Client: A lone tryptophan sits on a helix at the site I'm interested in, on a phage protein from Pseudomonadota. I have an antibody Fv to set against it.

The target is: MQKLTLDYIKSLIVNADYQRFGDALTVCVLTLKNGFTVTGESACINKADFDADIGQKIAYDNAVEKIWQLEGYLAVQRKYEAAL

The starting Fv is: VH: DVQLQESGPSLVKPSQTLSLTCSVTGDSISSDYWSWIRKFPGNRLEYMGYVANERIIFYNPSLKSRISITRDTSKNQYYLDLNSVTTEDTATYYCANDSPYYWGQGTLVTVSA VL: DIVLTQSPATLSVTPGNSVSLSCRASQSVRDNLHWYQQKSHESPRLLIKYADELDSGIPSRFRGRGRGTRFRLSINSVETEDFGMYFCQQNYRQLVTFGGGTKLEIK

Consultant: Every structure and effect I describe comes from a prediction, and real binding may differ. That tryptophan is W68, and the site also takes in the helix bearing L6, D7 and K10, a strand from V14 to A16, and the helical stretch from D53 to E65. Target residues have no prefix, while H: and L: mark the heavy and light chains, each numbered sequentially. Each round is compared with the incumbent, the best design so far.

Client: What happens with H:S99→N, L:D31→S and L:R93→G?

Consultant: They are expected to hurt badly. Originally H:S99 grazes D7 and K10, L:D31 lies against K3, and L:R93 in CDR-L3 rests on D61 and forms a salt bridge with E65. Glycine offers that acidic pair neither reach nor charge, but the variant has no reliable placement, so the cause stays open.

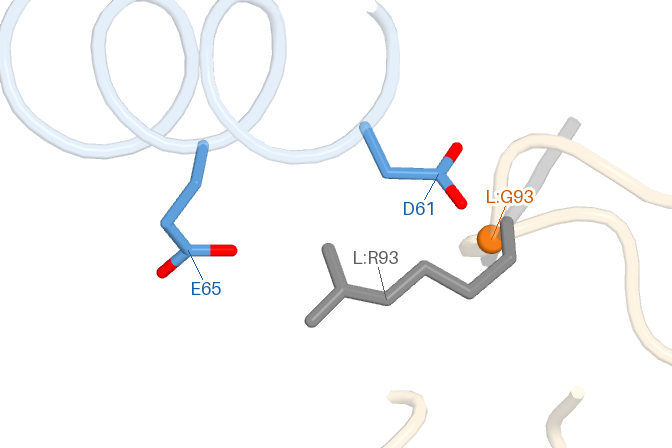
L:R93→G overlaid on the earlier pose near D61 and E65, with the old side chain gray, the new orange and target residues blue. Throughout, dashed lines are the polar contacts of just the one model drawn; the description keeps to bonds found in a majority of the models.

Client: And H:I56→A, L:R30→N and L:Y92→L?

Consultant: Expect these to hurt a great deal. H:I56 in CDR-H2 covers I13, V14 and N15, while L:R30 and L:Y92 both touch W68, the tyrosine also hydrogen bonding to E65. Shrinking all three may remove too much surface, though the new complex is too uncertain to tell.

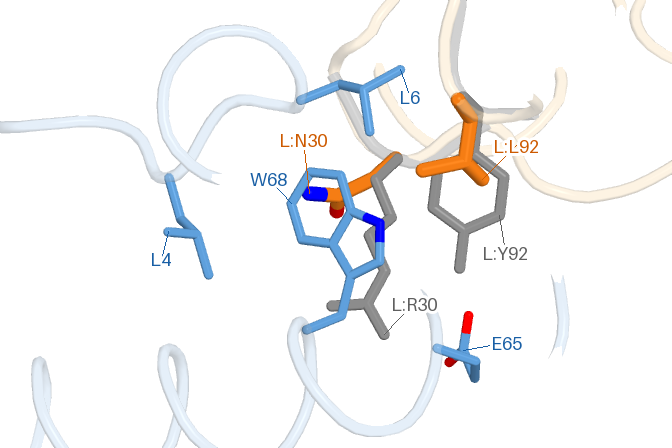
L:Y92→L and L:R30→N overlaid on the earlier pose near E65 and W68.

Client: How about H:Y33→W with L:Y50→D?

Consultant: This pair is expected to help greatly and becomes the incumbent. In CDR-H1, the larger ring keeps K10 and also reaches I13, plausibly burying more nonpolar surface. In CDR-L2, aspartate retains the backbone hydrogen bond to K3 but gives up the tyrosine's packing against T5. Elsewhere, L:Q94 gains a hydrogen bond to the K57 backbone and L:Y92 leaves W68. Neither swap can be credited alone.

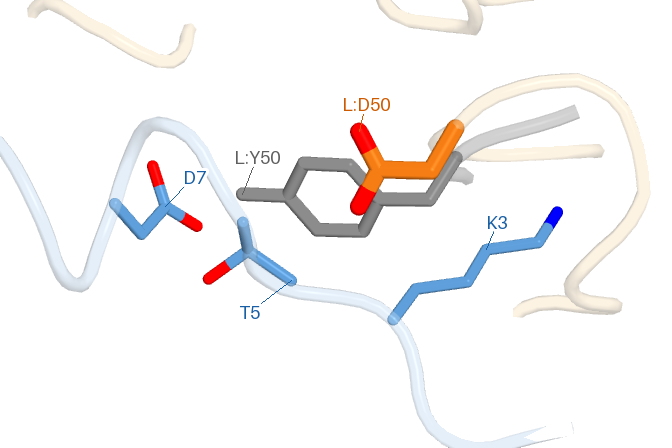
L:Y50→D beside K3, T5 and D7.

Client: What of H:I56→L and L:R93→K?

Consultant: These are expected to help, and both carry forward. Leucine touches only I13, but H:N53 and H:R55 now hydrogen bond to the backbones of V14 and A16. Perhaps moving the side chain's branch lets CDR-H2 settle against the strand. Lysine rests on D61 as arginine does. The salt bridge from L:D52 to K3 disappears, as does the bond from L:Q94 to K57.

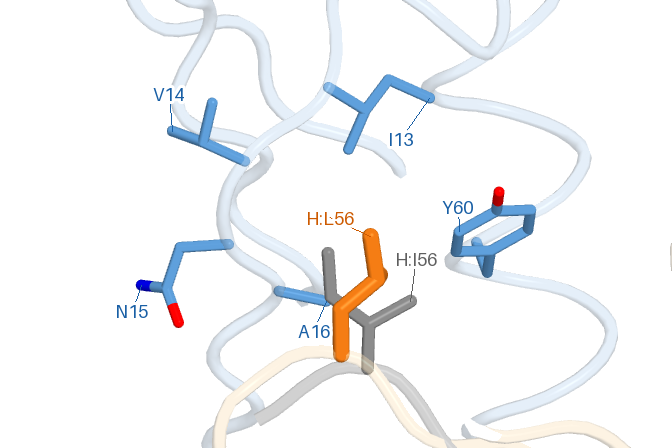
H:I56→L beside I13, V14, N15 and A16.

Client: Suppose we take H:W33→F, H:Y50→L and H:R55→L.

Consultant: That is expected to hurt severely, leaving no trustworthy pose. In the incumbent, H:W33 spans K10 and I13, H:Y50 brushes Y60, and H:R55 engages N15, A16 and D17. A smaller ring may cover I13 less well, but either CDR-H2 swap could also matter.

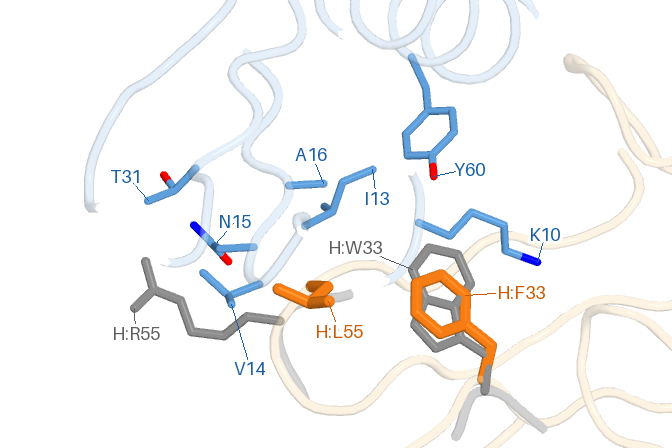
H:R55→L and H:W33→F overlaid on the earlier pose near K10, I13 and N15.

Client: What about H:R55→E, L:D50→A and L:Y92→H?

Consultant: The trio is expected to hurt heavily. Glutamate still lies against N15 and keeps the backbone bond to A16, but loses the hydrogen bond to N15 and the salt bridge to D17, which may now repel it. Alanine drops a faint touch on T5, and histidine trades the E65 hydrogen bond for a glancing contact with L6.

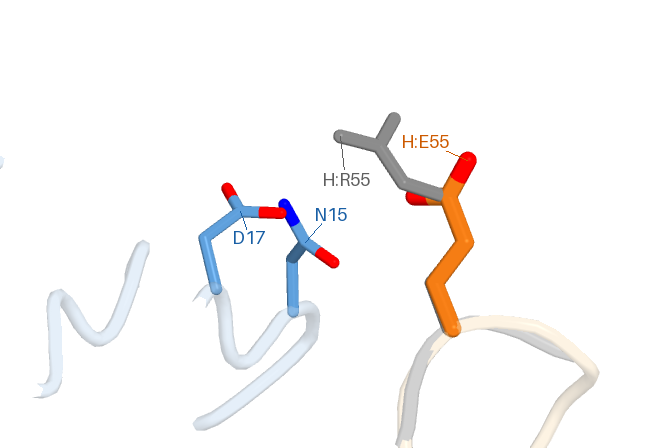
H:R55→E beside N15 and D17.

Client: How do H:S99→I, L:N91→D and L:L95→N fare?

Consultant: They are expected to hurt a lot, and the binder's position becomes uncertain. Isoleucine cannot supply the serine hydroxyl that bonds CDR-H3 to D7. In CDR-L3, aspartate would put a charge against nonpolar L6, and asparagine would replace the leucine lying along K57. Any of these might be costly.

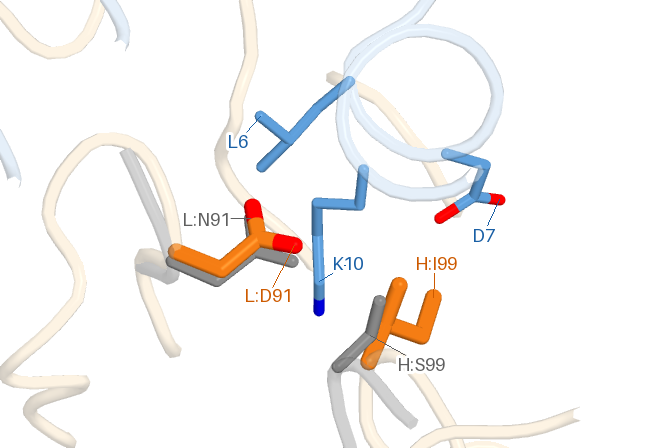
H:S99→I and L:N91→D overlaid on the earlier pose near L6, D7 and K10.

Client: And H:Y101→F, L:D50→E and L:L95→I?

Consultant: Modest as the swaps look, they are expected to hurt badly. Without its hydroxyl, H:F101 in CDR-H3 loses the hydrogen bond to D7 and hardly meets it. Glutamate skims K3 instead of T5. Isoleucine stays on K57, but that lysine loses H:P61 and its salt bridge with L:D1, while K3 loses its bridge with L:D31. A new backbone bond from H:D98 to K10 apparently cannot compensate.

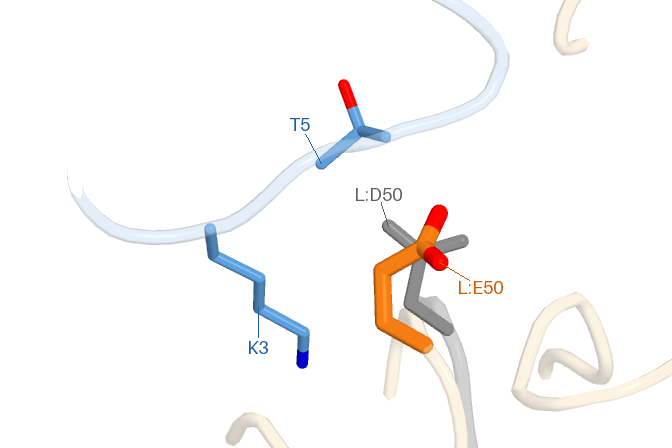
L:D50→E beside K3 and T5.

Client: Where do H:L56→Y and L:Q94→V leave us?

Consultant: With the same incumbent, since they are expected to hurt. Tyrosine keeps I13, adds A16 and Y60, and hydrogen bonds to Y60. Valine in CDR-L3 keeps Y60 and the backbone bond to D61, and also nestles against K57 and D61. The contacts grow richer, so they don't explain the result.

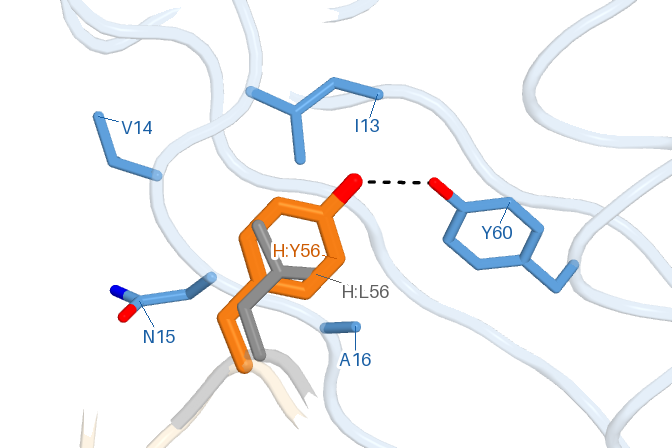
H:L56→Y beside I13, A16 and Y60.

Client: What comes of H:W33→Q, H:L56→F and L:L95→D?

Consultant: Together they are expected to hurt severely, with no dependable structure to inspect. Polar groups replace the nonpolar surfaces against K10, I13 and K57, and a rigid ring replaces the leucine beside I13. Lysine's long hydrocarbon stem may suit a greasy partner, even where an opposite charge looks attractive.

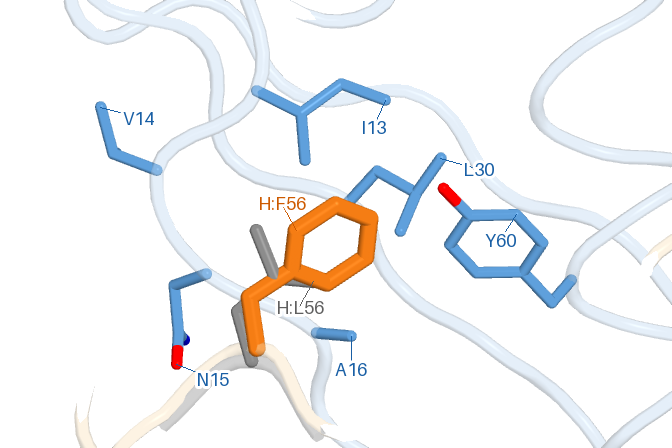
H:L56→F overlaid on the earlier pose near I13, A16 and Y60.

Client: How about L:D31→M with L:Y92→I?

Consultant: The pair is expected to hurt. The CDR-L1 salt bridge to K3 and the CDR-L3 hydrogen bond to E65 both go, and neither replacement finds a lasting contact. L:N32 also slips off L6. Nonpolar side chains probably have little to offer these charged partners.

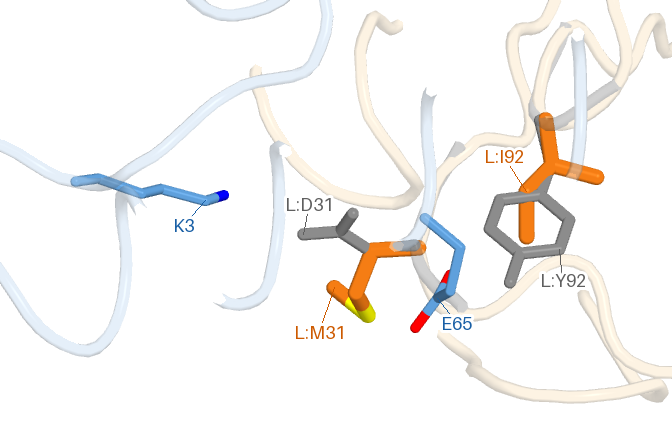
L:Y92→I and L:D31→M near K3 and E65.

Client: And H:Y50→F with L:R30→F?

Consultant: These too are expected to hurt. L:R30 in CDR-L1 pairs with E65 and leans on W68, whereas phenylalanine holds neither, despite the aromatic neighbor. H:F50 loses a faint touch on Y60 and L:N32 leaves L6, though H:S65 gains a hydrogen bond to D53. The lost charge pair is a plausible cause.

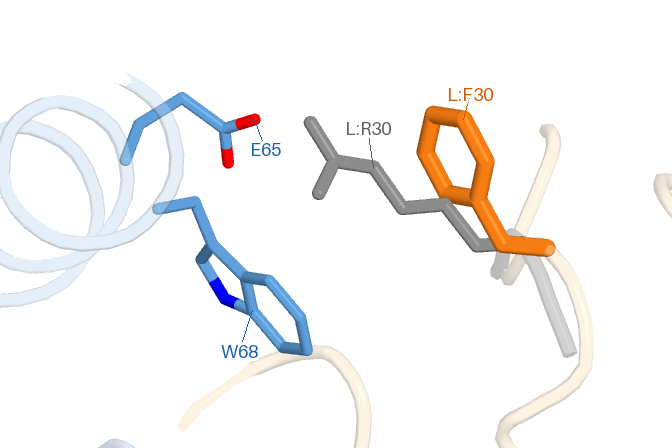
L:R30→F near E65 and W68.

Client: What do H:R55→G, L:Y92→N and L:Q94→V do?

Consultant: They are expected to help, and all three enter the incumbent. Glycine gives up N15 and D17 but keeps the A16 bond, which needs only backbone, and H:L56 now reaches V14. Asparagine drops the E65 hydrogen bond, while valine again fits against K57, Y60 and D61. So neither the arginine nor the tyrosine is indispensable. Valine also appears in a losing pair, which casts suspicion on H:Y56 there without proving valine is responsible here.

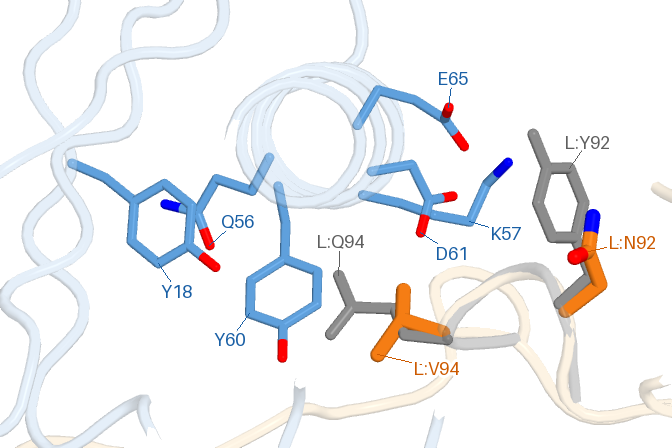
L:Q94→V and L:Y92→N near K57, Y60, D61 and E65.

Client: What about H:F58→Y, L:R30→H and L:E53→W?

Consultant: This round is expected to hurt greatly and yields no credible pose. H:F58 in CDR-H2 lies against K57, L:R30 pairs with E65, and L:E53 in CDR-L2 grazes K3. Histidine, shorter and mostly neutral, would be a poor substitute in that salt bridge, although the added hydroxyl or bulky indole could matter too.

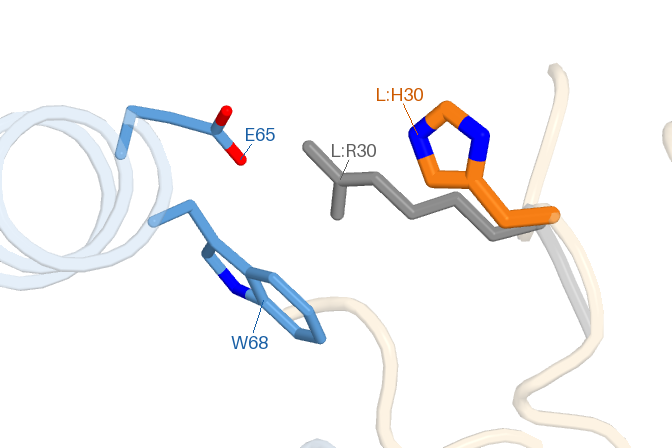
L:R30→H overlaid on the earlier pose near E65 and W68.

Client: And H:Y101→K, L:K93→N and L:L95→Y?

Consultant: Expect them to hurt sharply. They remove the tyrosine bonded to D7 and the lysine resting on D61, and put a large ring where leucine meets K57. Lost contacts or crowding may be responsible, but the modelled complex is too doubtful to say.

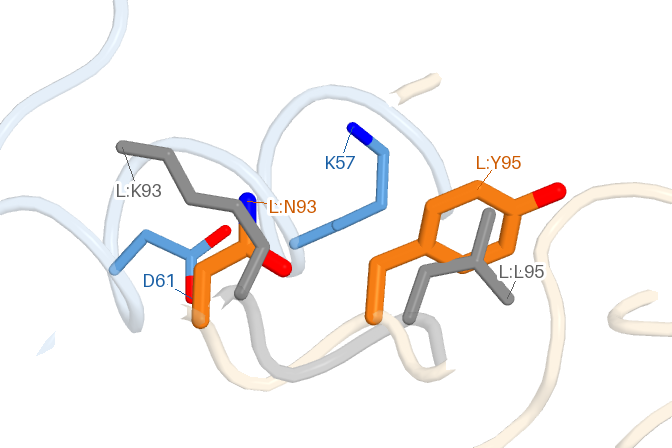
L:K93→N and L:L95→Y overlaid on the earlier pose near K57 and D61.

Client: How does H:F58→W with H:Y101→F turn out?

Consultant: It is expected to hurt badly. Tryptophan still lies against K57, but H:F101 loses both the hydrogen bond and the packing with D7. Both variants with this phenylalanine lose that bond and fare far worse, suggesting the hydroxyl matters, though it never changes alone.

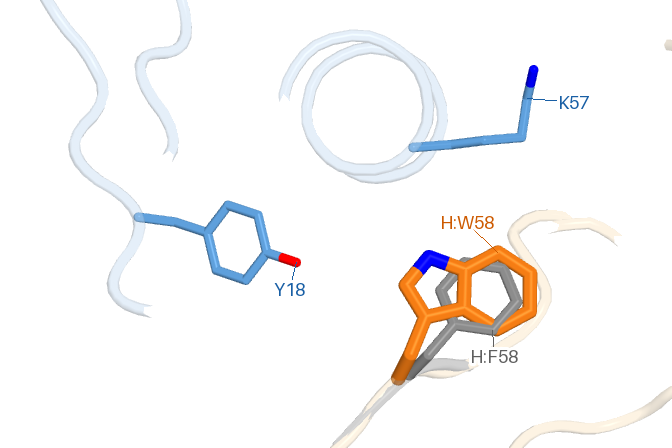
H:F58→W beside Y18 and K57.

Client: Which design comes out best overall?

Consultant: The one carrying H:Y33→W, H:R55→G, H:I56→L, L:Y50→D, L:Y92→N, L:R93→K and L:Q94→V. It is predicted to be far better than the start, with a confidently modelled interface.

Its sequence is: VH: DVQLQESGPSLVKPSQTLSLTCSVTGDSISSDWWSWIRKFPGNRLEYMGYVANEGLIFYNPSLKSRISITRDTSKNQYYLDLNSVTTEDTATYYCANDSPYYWGQGTLVTVSA VL: DIVLTQSPATLSVTPGNSVSLSCRASQSVRDNLHWYQQKSHESPRLLIKDADELDSGIPSRFRGRGRGTRFRLSINSVETEDFGMYFCQQNNKVLVTFGGGTKLEIK

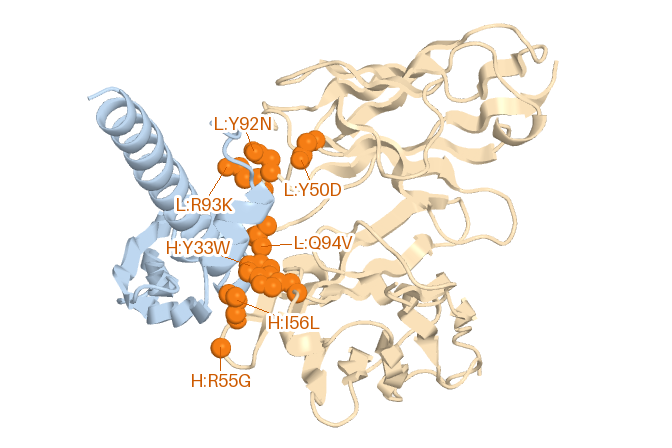
The whole final complex, with the target pale blue, the binder pale orange and side chains that differ from the start as orange spheres.

Client: So what does this target want from a binder?

Consultant: Swaps always come in groups, so each preference is an inference. The predictions favor nonpolar cover for I13 and the lysine stems: H:W33 across K10 and I13, H:L56 on I13 and V14, and H:F58, H:P61, L:V94 and L:L95 around K57. The strand is held through its backbone by H:N53 and H:G55, and neutral L:N32 and L:N91 lie against L6.

They also favor a hydroxyl from H:Y101 for D7, acids at L:D31, H:D98 and L:D1 for K3, K10 and K57, and bases at L:R30 and L:K93 for E65 and D61. Direct contact with W68 appears dispensable. They disfavor rings at H:56, an acid at H:55 near D17, smaller residues at H:33, polar replacements for L:L95, and giving up the hydroxyl of H:Y101 or the charges of L:R30, L:D31 and L:K93.